Mutating a minibinder against methionine aminopeptidase

The starting design was a 90-residue minibinder that laid two helices and an N-terminal loop against a bacterial methionine aminopeptidase, the enzyme that removes the first methionine from new proteins. Every structure and binding effect described here was predicted by computation, not measured.

Target sequence: MINRKSRDEIKRMRHAGHIVALVHKKMREVVEPGISTKELDSIAMKIIKENKATPTFLGYSGFPACICASINEKVVHGIPSETEILKEGDIIAIDVGATYGGMVGESAWSYAVGNISEEKKLLMKATEEALMAGISKMRAGNVLDDISGAVEDVANSYKMGIVRQYGGHGVGHVMHEDPFLFNYRVGDQTLIKSGMVIAIEPMLNLGCDEVVVLDDKWSVVTKDGKPSAHFEHTVLATDGDPILMTTLMD

Starting binder sequence: DPLGPDSYLIFMYMQTYLKARFIQRFLDHGGYTVRDARRLLDPVRIQIRDVEFQLSDMPPGNPGRDDMEELLRDLRELRRMLEEWLRENE

Modelled complex:
Amino acid sequence: MINRKSRDEIKRMRHAGHIVALVHKKMREVVEPGISTKELDSIAMKIIKENKATPTFLGYSGFPACICASINEKVVHGIPSETEILKEGDIIAIDVGATYGGMVGESAWSYAVGNISEEKKLLMKATEEALMAGISKMRAGNVLDDISGAVEDVANSYKMGIVRQYGGHGVGHVMHEDPFLFNYRVGDQTLIKSGMVIAIEPMLNLGCDEVVVLDDKWSVVTKDGKPSAHFEHTVLATDGDPILMTTLMD
Amino acid sequence: DPLGPDSYLIFMYMQTYLKARFIQRFLDHGGYTVRDARRLLDPVRIQIRDVEFQLSDMPPGNPGRDDMEELLRDLRELRRMLEEWLRENE
């Protein structure tokens, strides 16, 4: 059963999304060579708490931080660390979740650390375009496979790998609700209805599709060691254009 | 230690659980193609391998082991059902 959110739930999710966007606004300002991922986490914690929200990731199944911070070949679930220092040429994916009034908003964005290679620029461009293409299909009357296909078509046009093990998901009272949203076509004809809220989150690789879990059991990295990028919005379906929940409010 | 290996396993478990519910609906409803079924089967096979690898390092009594074993059983059943569907429809 895919939950359709009430007007009040949507208002609270929109506010949670605004808070996530405030974090990303600050991340865009402070991501630079020399900052640790632990410092980024502390900044996110402060912003979330000052806005009367809780960091959704902290304590979620024992996760020890407010953000996921994933550098270069790390795809997802990078744990912030005092010893993990950003360097010129890195790309970093920062994933942020906030709970406000019992409702969740979540967004991920990849950032360049100083000057990055042309390959990394292309990867980030492709992944952001894949996200926007997927978002454009998030409207009542389409099917989930339309979103998945739009993501896949962009990834293929740039010849980027698609992480297959993870995908988008419903968001609401909890971070992971129905449905699961694939980042590639699987024939899912589930109808999109007004009031559905989905995290659309392509993860594209410069190289092959495959990822592996490292011996620390946390880090997910590309199998070939090439960079990965992650872009995500929490998106509300309407009878018209989709609404991005994880943007700044007026 | 909140940084223990079980925290990652629980994130994987939730997304795999959502995928399992989709795959069950897929098998219960018609209208899917052989290509769709193969595209579902490939990630399931990879996930089985990954879970088997993680279990090989988890001694009896590890707090996440029972959940990982349940996940593995569910993934193996999904693989069996997809393979059967493919055999019948190829």

In the binder's loop, L3 rested on target P64 and I79, and S7 hydrogen-bonded to the backbone of target S61 and G62. Along the first helix, F11 sat among target Y60, H77, M175 and H176, while L18, K19, R21 and F22 followed the target loop that includes D178, F180 and F182. From the second helix, R39 reached target E152, L40 met target F182 and V186, and I46 leaned on target Q165. This design served as the initial baseline, the best design so far, on which mutations were made and against which they were judged.

The first design combined F22Y with Y32M and ranked worse than the baseline. Binder F22 had lain against target F182, V186 and D188; the tyrosine kept D188 but traded the others for F180. Binder Y32 had touched target G187, whereas the methionine found no lasting partner. Elsewhere, binder F26 gained contact with target V186, but S7 lost its hydrogen bond to target S61 and Y8 left target V213. Either mutation could have caused the decline, and neither was kept.

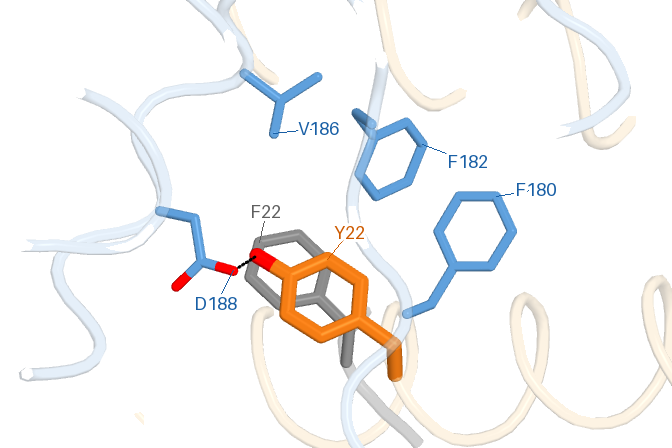
F22Y is shown with target F180, F182, V186 and D188, with the old side chain in gray, the new one in orange and target residues in blue. Throughout, dashed lines are the polar contacts of just the one model drawn; only those that persist from model to model count as bonds in the text.

L18R, in the first helix, was predicted to diminish binding. The leucine had packed against target E177, D178 and F180, and with arginine the binder could not be placed reliably. A positive charge might look attractive beside acidic residues, but the leucine was probably making use of their nonpolar portions and the neighboring aromatic ring.

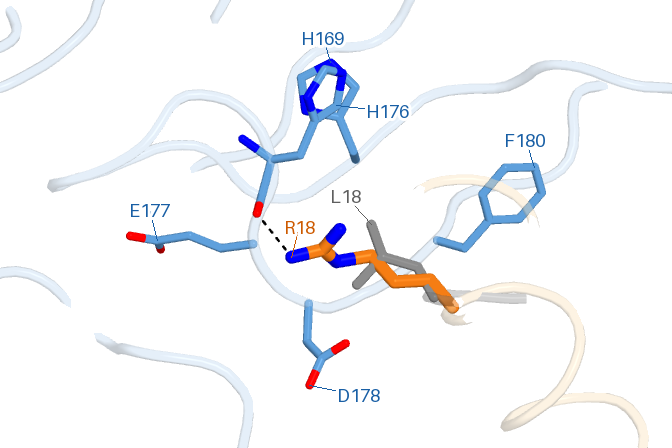
L18R is shown with target H169, H176, E177, D178 and F180.

With lysine at the same position, L18K, predicted binding was greatly reduced. No dependable bound arrangement emerged, so there were no new contacts to compare. As with arginine, a flexible, charged side chain seemed a poor substitute for a compact hydrophobic one against target F180.

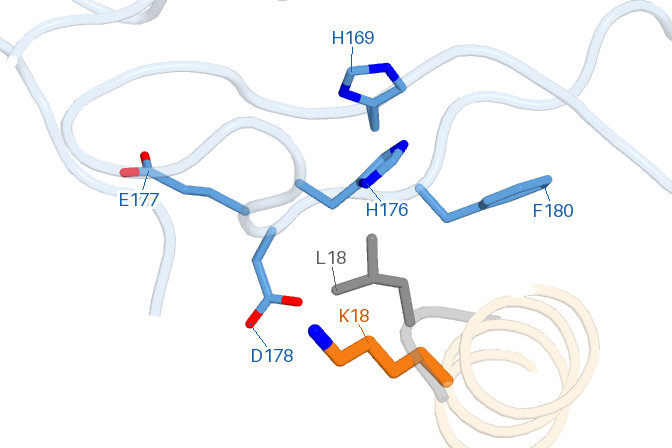
L18K appears alongside target H169, H176, E177, D178 and F180.

L18N ranked far worse than the baseline and also left the binder's position uncertain. Asparagine is uncharged and close to leucine in size, so charge and length alone could not account for the results here. The likelier common cause was the loss of leucine's branched nonpolar surface.

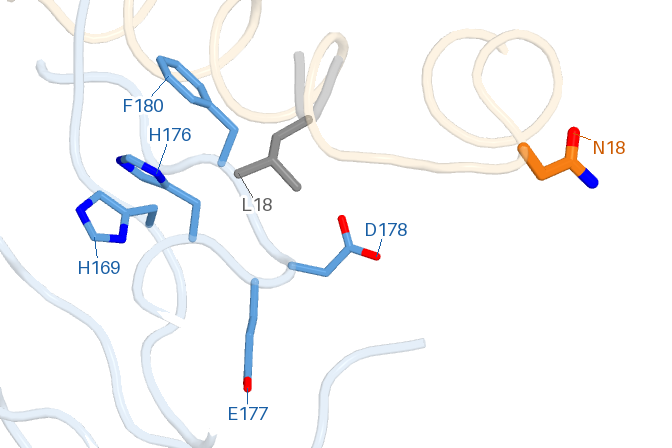
L18N is overlaid on the baseline pose, with target H169, H176, E177, D178 and F180.

In the second helix, I46N was predicted to impair binding severely. The isoleucine had rested on target Q165. An asparagine could in principle hydrogen-bond to that glutamine, but the model gave no trustworthy complex. Lost nonpolar packing may have contributed, as may asparagine's weak tendency to form helices.

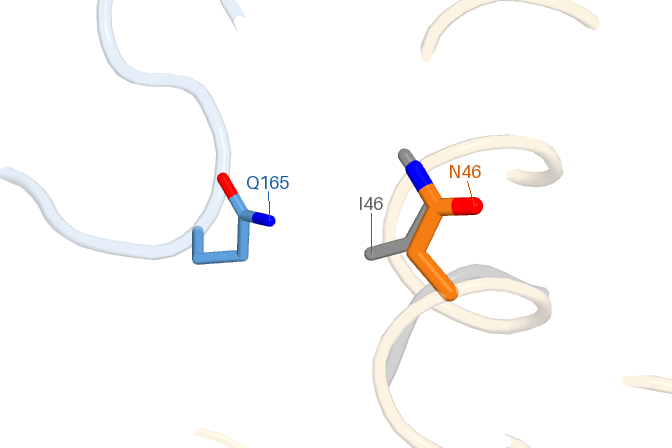
I46N is overlaid on the baseline pose beside target Q165.

The modelled interface deteriorated sharply with R39A. The arginine had formed a salt bridge with target E152, packed against Y184 and hydrogen-bonded to the backbone of R185. Alanine has neither the reach nor the charged tip for these interactions, which plausibly explained why this design had no well-defined binding mode.

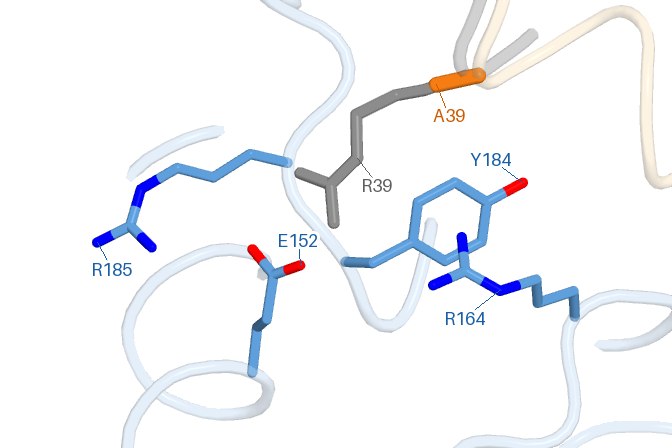
R39A is shown with target E152, R164, Y184 and R185.

A design pairing P2D with L40F ranked far worse. Binder P2 had only grazed target G62, F63 and W218, while L40 had fitted against target F182 and V186. The mutant's placement was too uncertain to interpret. A rigid phenyl ring may have been too bulky for the leucine's space, although its effect could not be separated from that of replacing the proline.

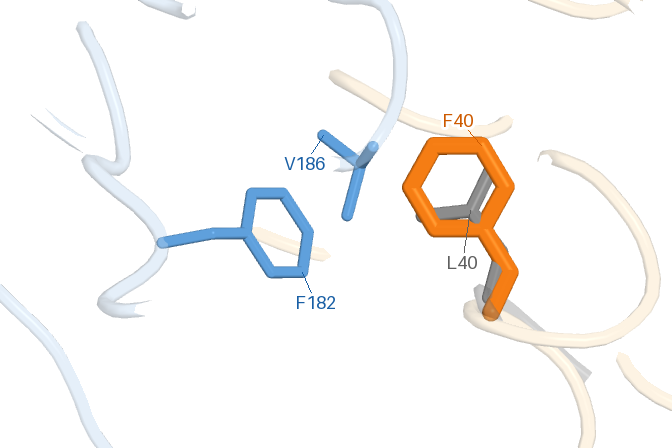
L40F is shown with target F182 and V186.

P43V was predicted to diminish binding greatly. The proline, in the second helix, had made only glancing contact with target R164 and Y184, yet the valine design lacked a reliable pose. Those contacts did not explain so large a loss. Proline may have shaped the helix in a way that positioned its neighbors.

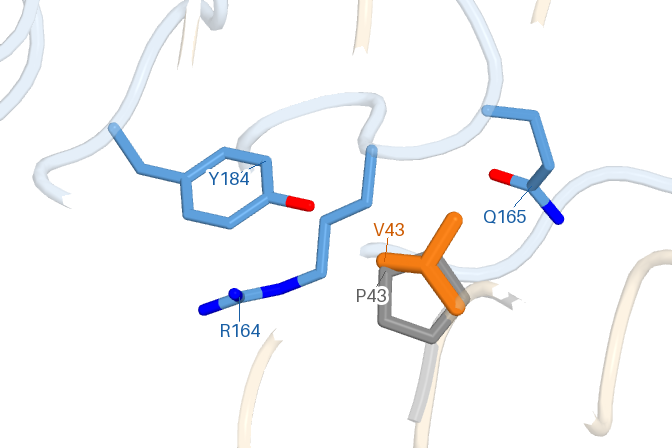
P43V is overlaid on the baseline pose, with target R164, Q165 and Y184.

When P2R was combined with L40E, predicted binding was again much reduced, and no convincing complex resulted. In the baseline arrangement, glutamate would put a charge against nonpolar target F182 and V186, at the cost of shedding water. That suggested a preference for leucine, but both designs that changed position 40 also changed position 2.

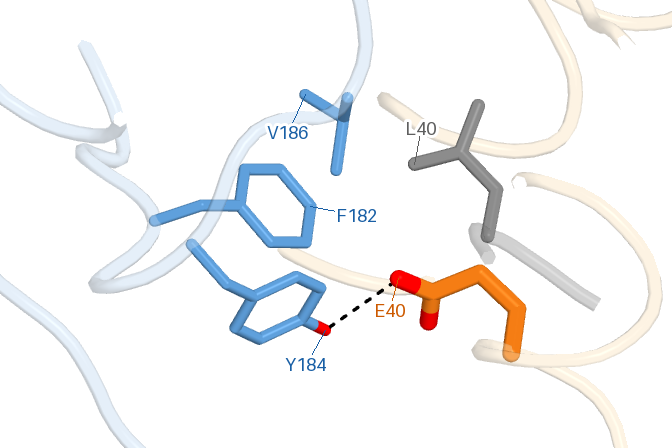
L40E appears with target F182, Y184 and V186.

S7Y together with R21P ranked far worse than the baseline. The serine had hydrogen-bonded to the backbone of target S61 and G62 and touched W218, and the arginine had formed a salt bridge with target D178. Where the mutant would sit was unclear. Proline cannot make that salt bridge and could distort the first helix, while tyrosine could crowd the loop, so either might have been responsible.

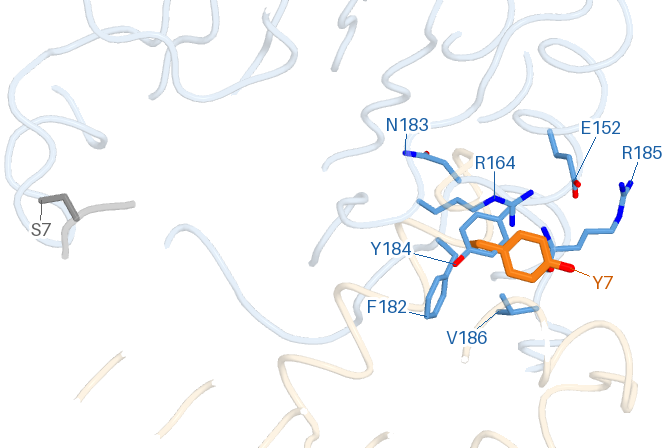
The S7Y variant is overlaid on the baseline pose, in a view that includes target E152, R164, F182 and Y184.

On its own, S7L was predicted to impair binding strongly, again without a clear bound position. Leucine lacks the hydroxyl that lets serine bond to a nearby backbone, and it needs more room. Together with the tyrosine design, this suggested that a small residue suited the close approach to target G62.

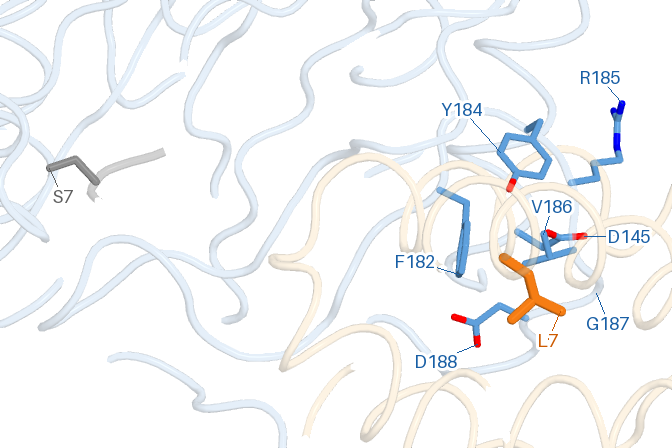
The S7L variant is overlaid on the baseline pose, in a view that includes target F182, Y184, V186 and D188.

With P2I and L18E, the modelled interface deteriorated severely, and the binder's placement was unresolved. The light contacts of P2 offered little explanation. Glutamate at position 18 would bring a negative charge toward target E177 and D178 and give up leucine's packing on F180. This fitted the other results at that position, though the pair did not isolate it. The starting design remained the baseline.

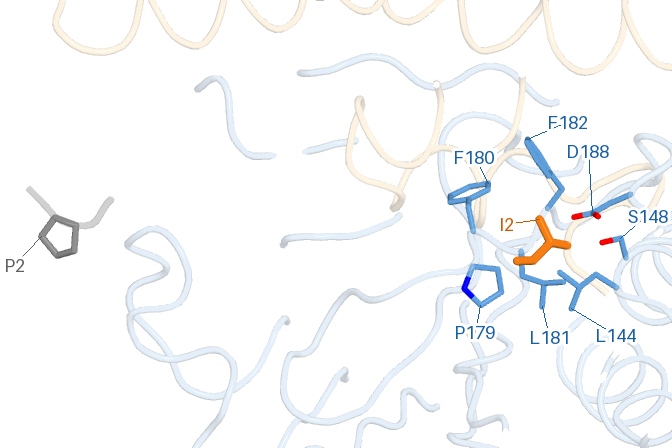
The P2I variant is overlaid on the baseline pose, in a view that includes target L144, P179, F180 and F182.

K19A combined with F22Q was predicted to boost binding greatly. The lysine had hydrogen-bonded to the backbone of target Q165 and lain across F180 and F182; alanine retained only the F180 contact. At position 22, packing on target F182, V186 and D188 gave way to hydrogen bonds from glutamine to target D188 and T190.

The binder also shifted. Its I23 now met target F182, F11 reached target F57, and the backbone of L9 bonded to target S61. In exchange, S7 lost its bond to target S61, and Y8 left target V213 and K217. A smaller residue at 19 and a polar one at 22 may have let the first helix settle more snugly, but neither could be credited alone. Both were carried forward in the new baseline.

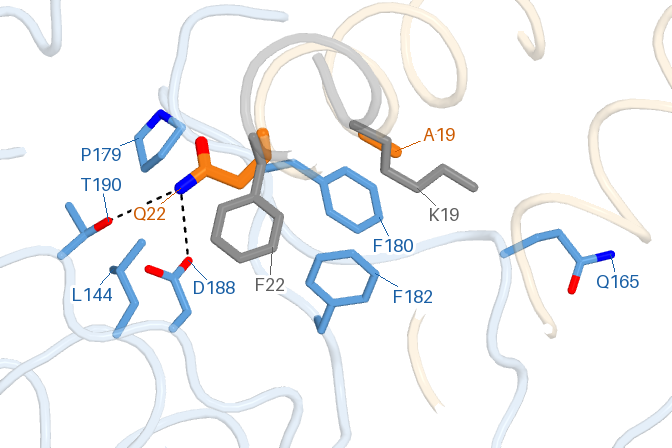
K19A and F22Q are shown with target residues including Q165, F180, F182, D188 and T190.

Added to that baseline, L9N ranked better. The leucine had touched target S61 and bonded to it through its own backbone. Asparagine instead hydrogen-bonded to the backbone of target K217 and lay against W218. Binder L3 also picked up contact with target W218, along with P64 and I79, its partners in the starting design. The short amide seemed to help secure the binder's loop, and L9N joined the baseline.

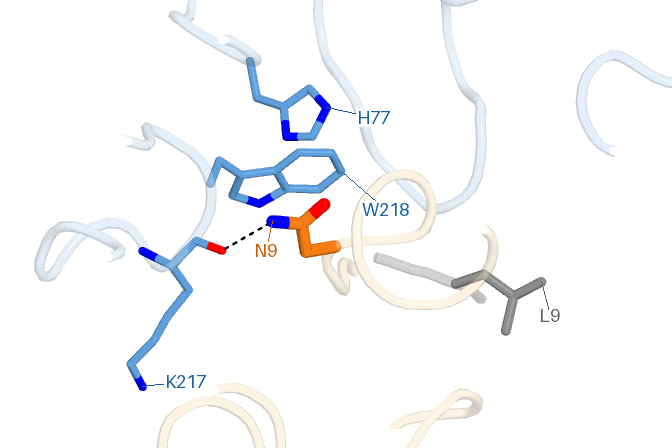
L9N is shown with target H77, K217 and W218, with the previous binder overlaid on the new pose.

With L3I and F53Y, predicted binding was essentially unchanged. Isoleucine touched target P64, I79 and W218 just as leucine had. In the second helix, tyrosine kept the phenylalanine's packing on target V213 and K217 and its backbone hydrogen bond to K217. It added a hydrogen bond to target D215 but lost contact with L214, changes that may have offset each other. Neither mutation was retained.

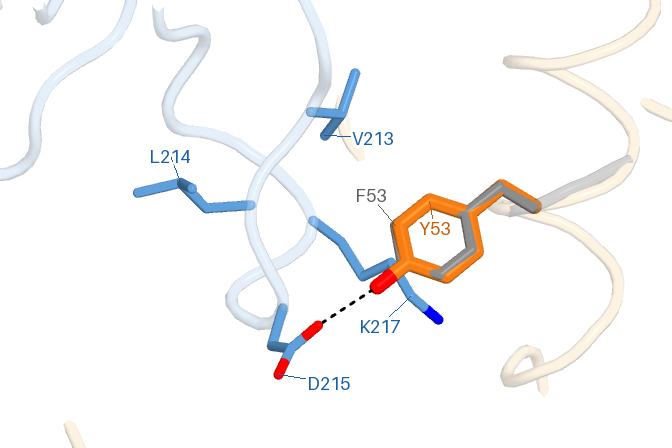
F53Y is shown with target V213, L214, D215 and K217.

M12F, in the first helix, ranked about the same as the baseline. Methionine and phenylalanine both rested on target Y166, and the ring found no additional partner. Either hydrophobic side chain appeared adequate, and the baseline kept M12.

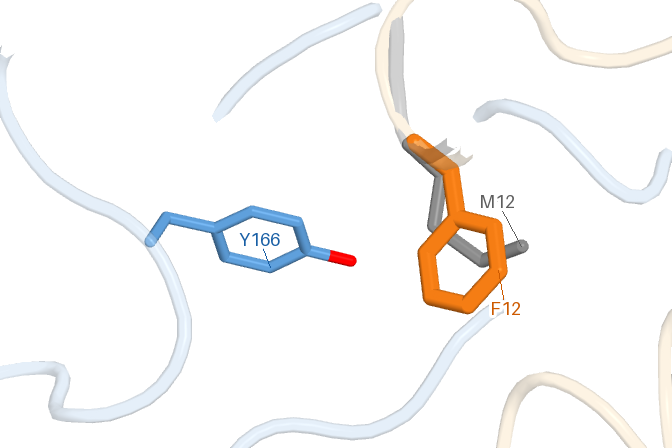
M12F is shown beside target Y166.

The best design overall carried L9N, K19A and F22Q. It ranked far better than the start, and its interface was predicted with confidence.

Final binder sequence: DPLGPDSYNIFMYMQTYLAARQIQRFLDHGGYTVRDARRLLDPVRIQIRDVEFQLSDMPPGNPGRDDMEELLRDLRELRRMLEEWLRENE

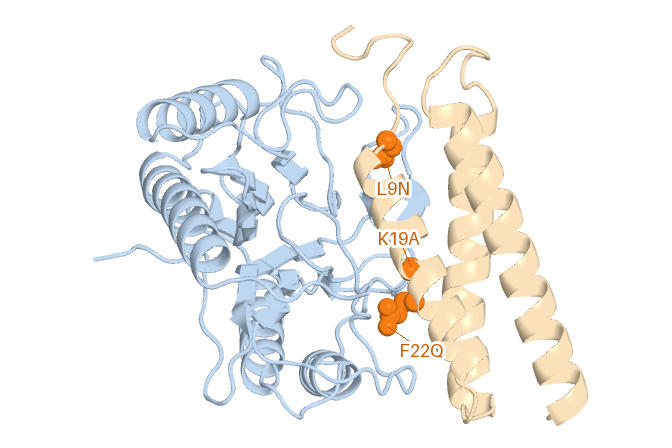
The final complex is shown with the target in pale blue, the binder in pale orange and the side chains changed by L9N, K19A and F22Q as orange spheres.

Against this target, the predictions favored nonpolar packing around target F180 and F182, bordered by polar contacts. On the binder's first helix, that meant leucine at 18 and the pairing of a small alanine at 19 with a glutamine at 22 that reached target D188 and T190. In the final model, aromatic F11 also sat among target F57, Y60, F63 and H77, and R21 and R25 formed salt bridges with target D178, though none of these was tested alone. On the second helix, the predictions favored arginine at 39 for target E152, proline at 43 and isoleucine at 46, with less direct support for leucine at 40. In the loop, they preferred a small serine at 7 and an asparagine at 9 that could bond to the backbone of target K217.

Binder positions 3, 12 and 53 tolerated the similar hydrophobic or aromatic residues tried. The predictions argued against charged or polar residues at 18, bulk at 7, asparagine at 46, and removing R39 or P43. On the weaker evidence of paired mutations, they also discouraged replacing P2, putting proline at 21, and placing a charged or bulkier side chain at 40.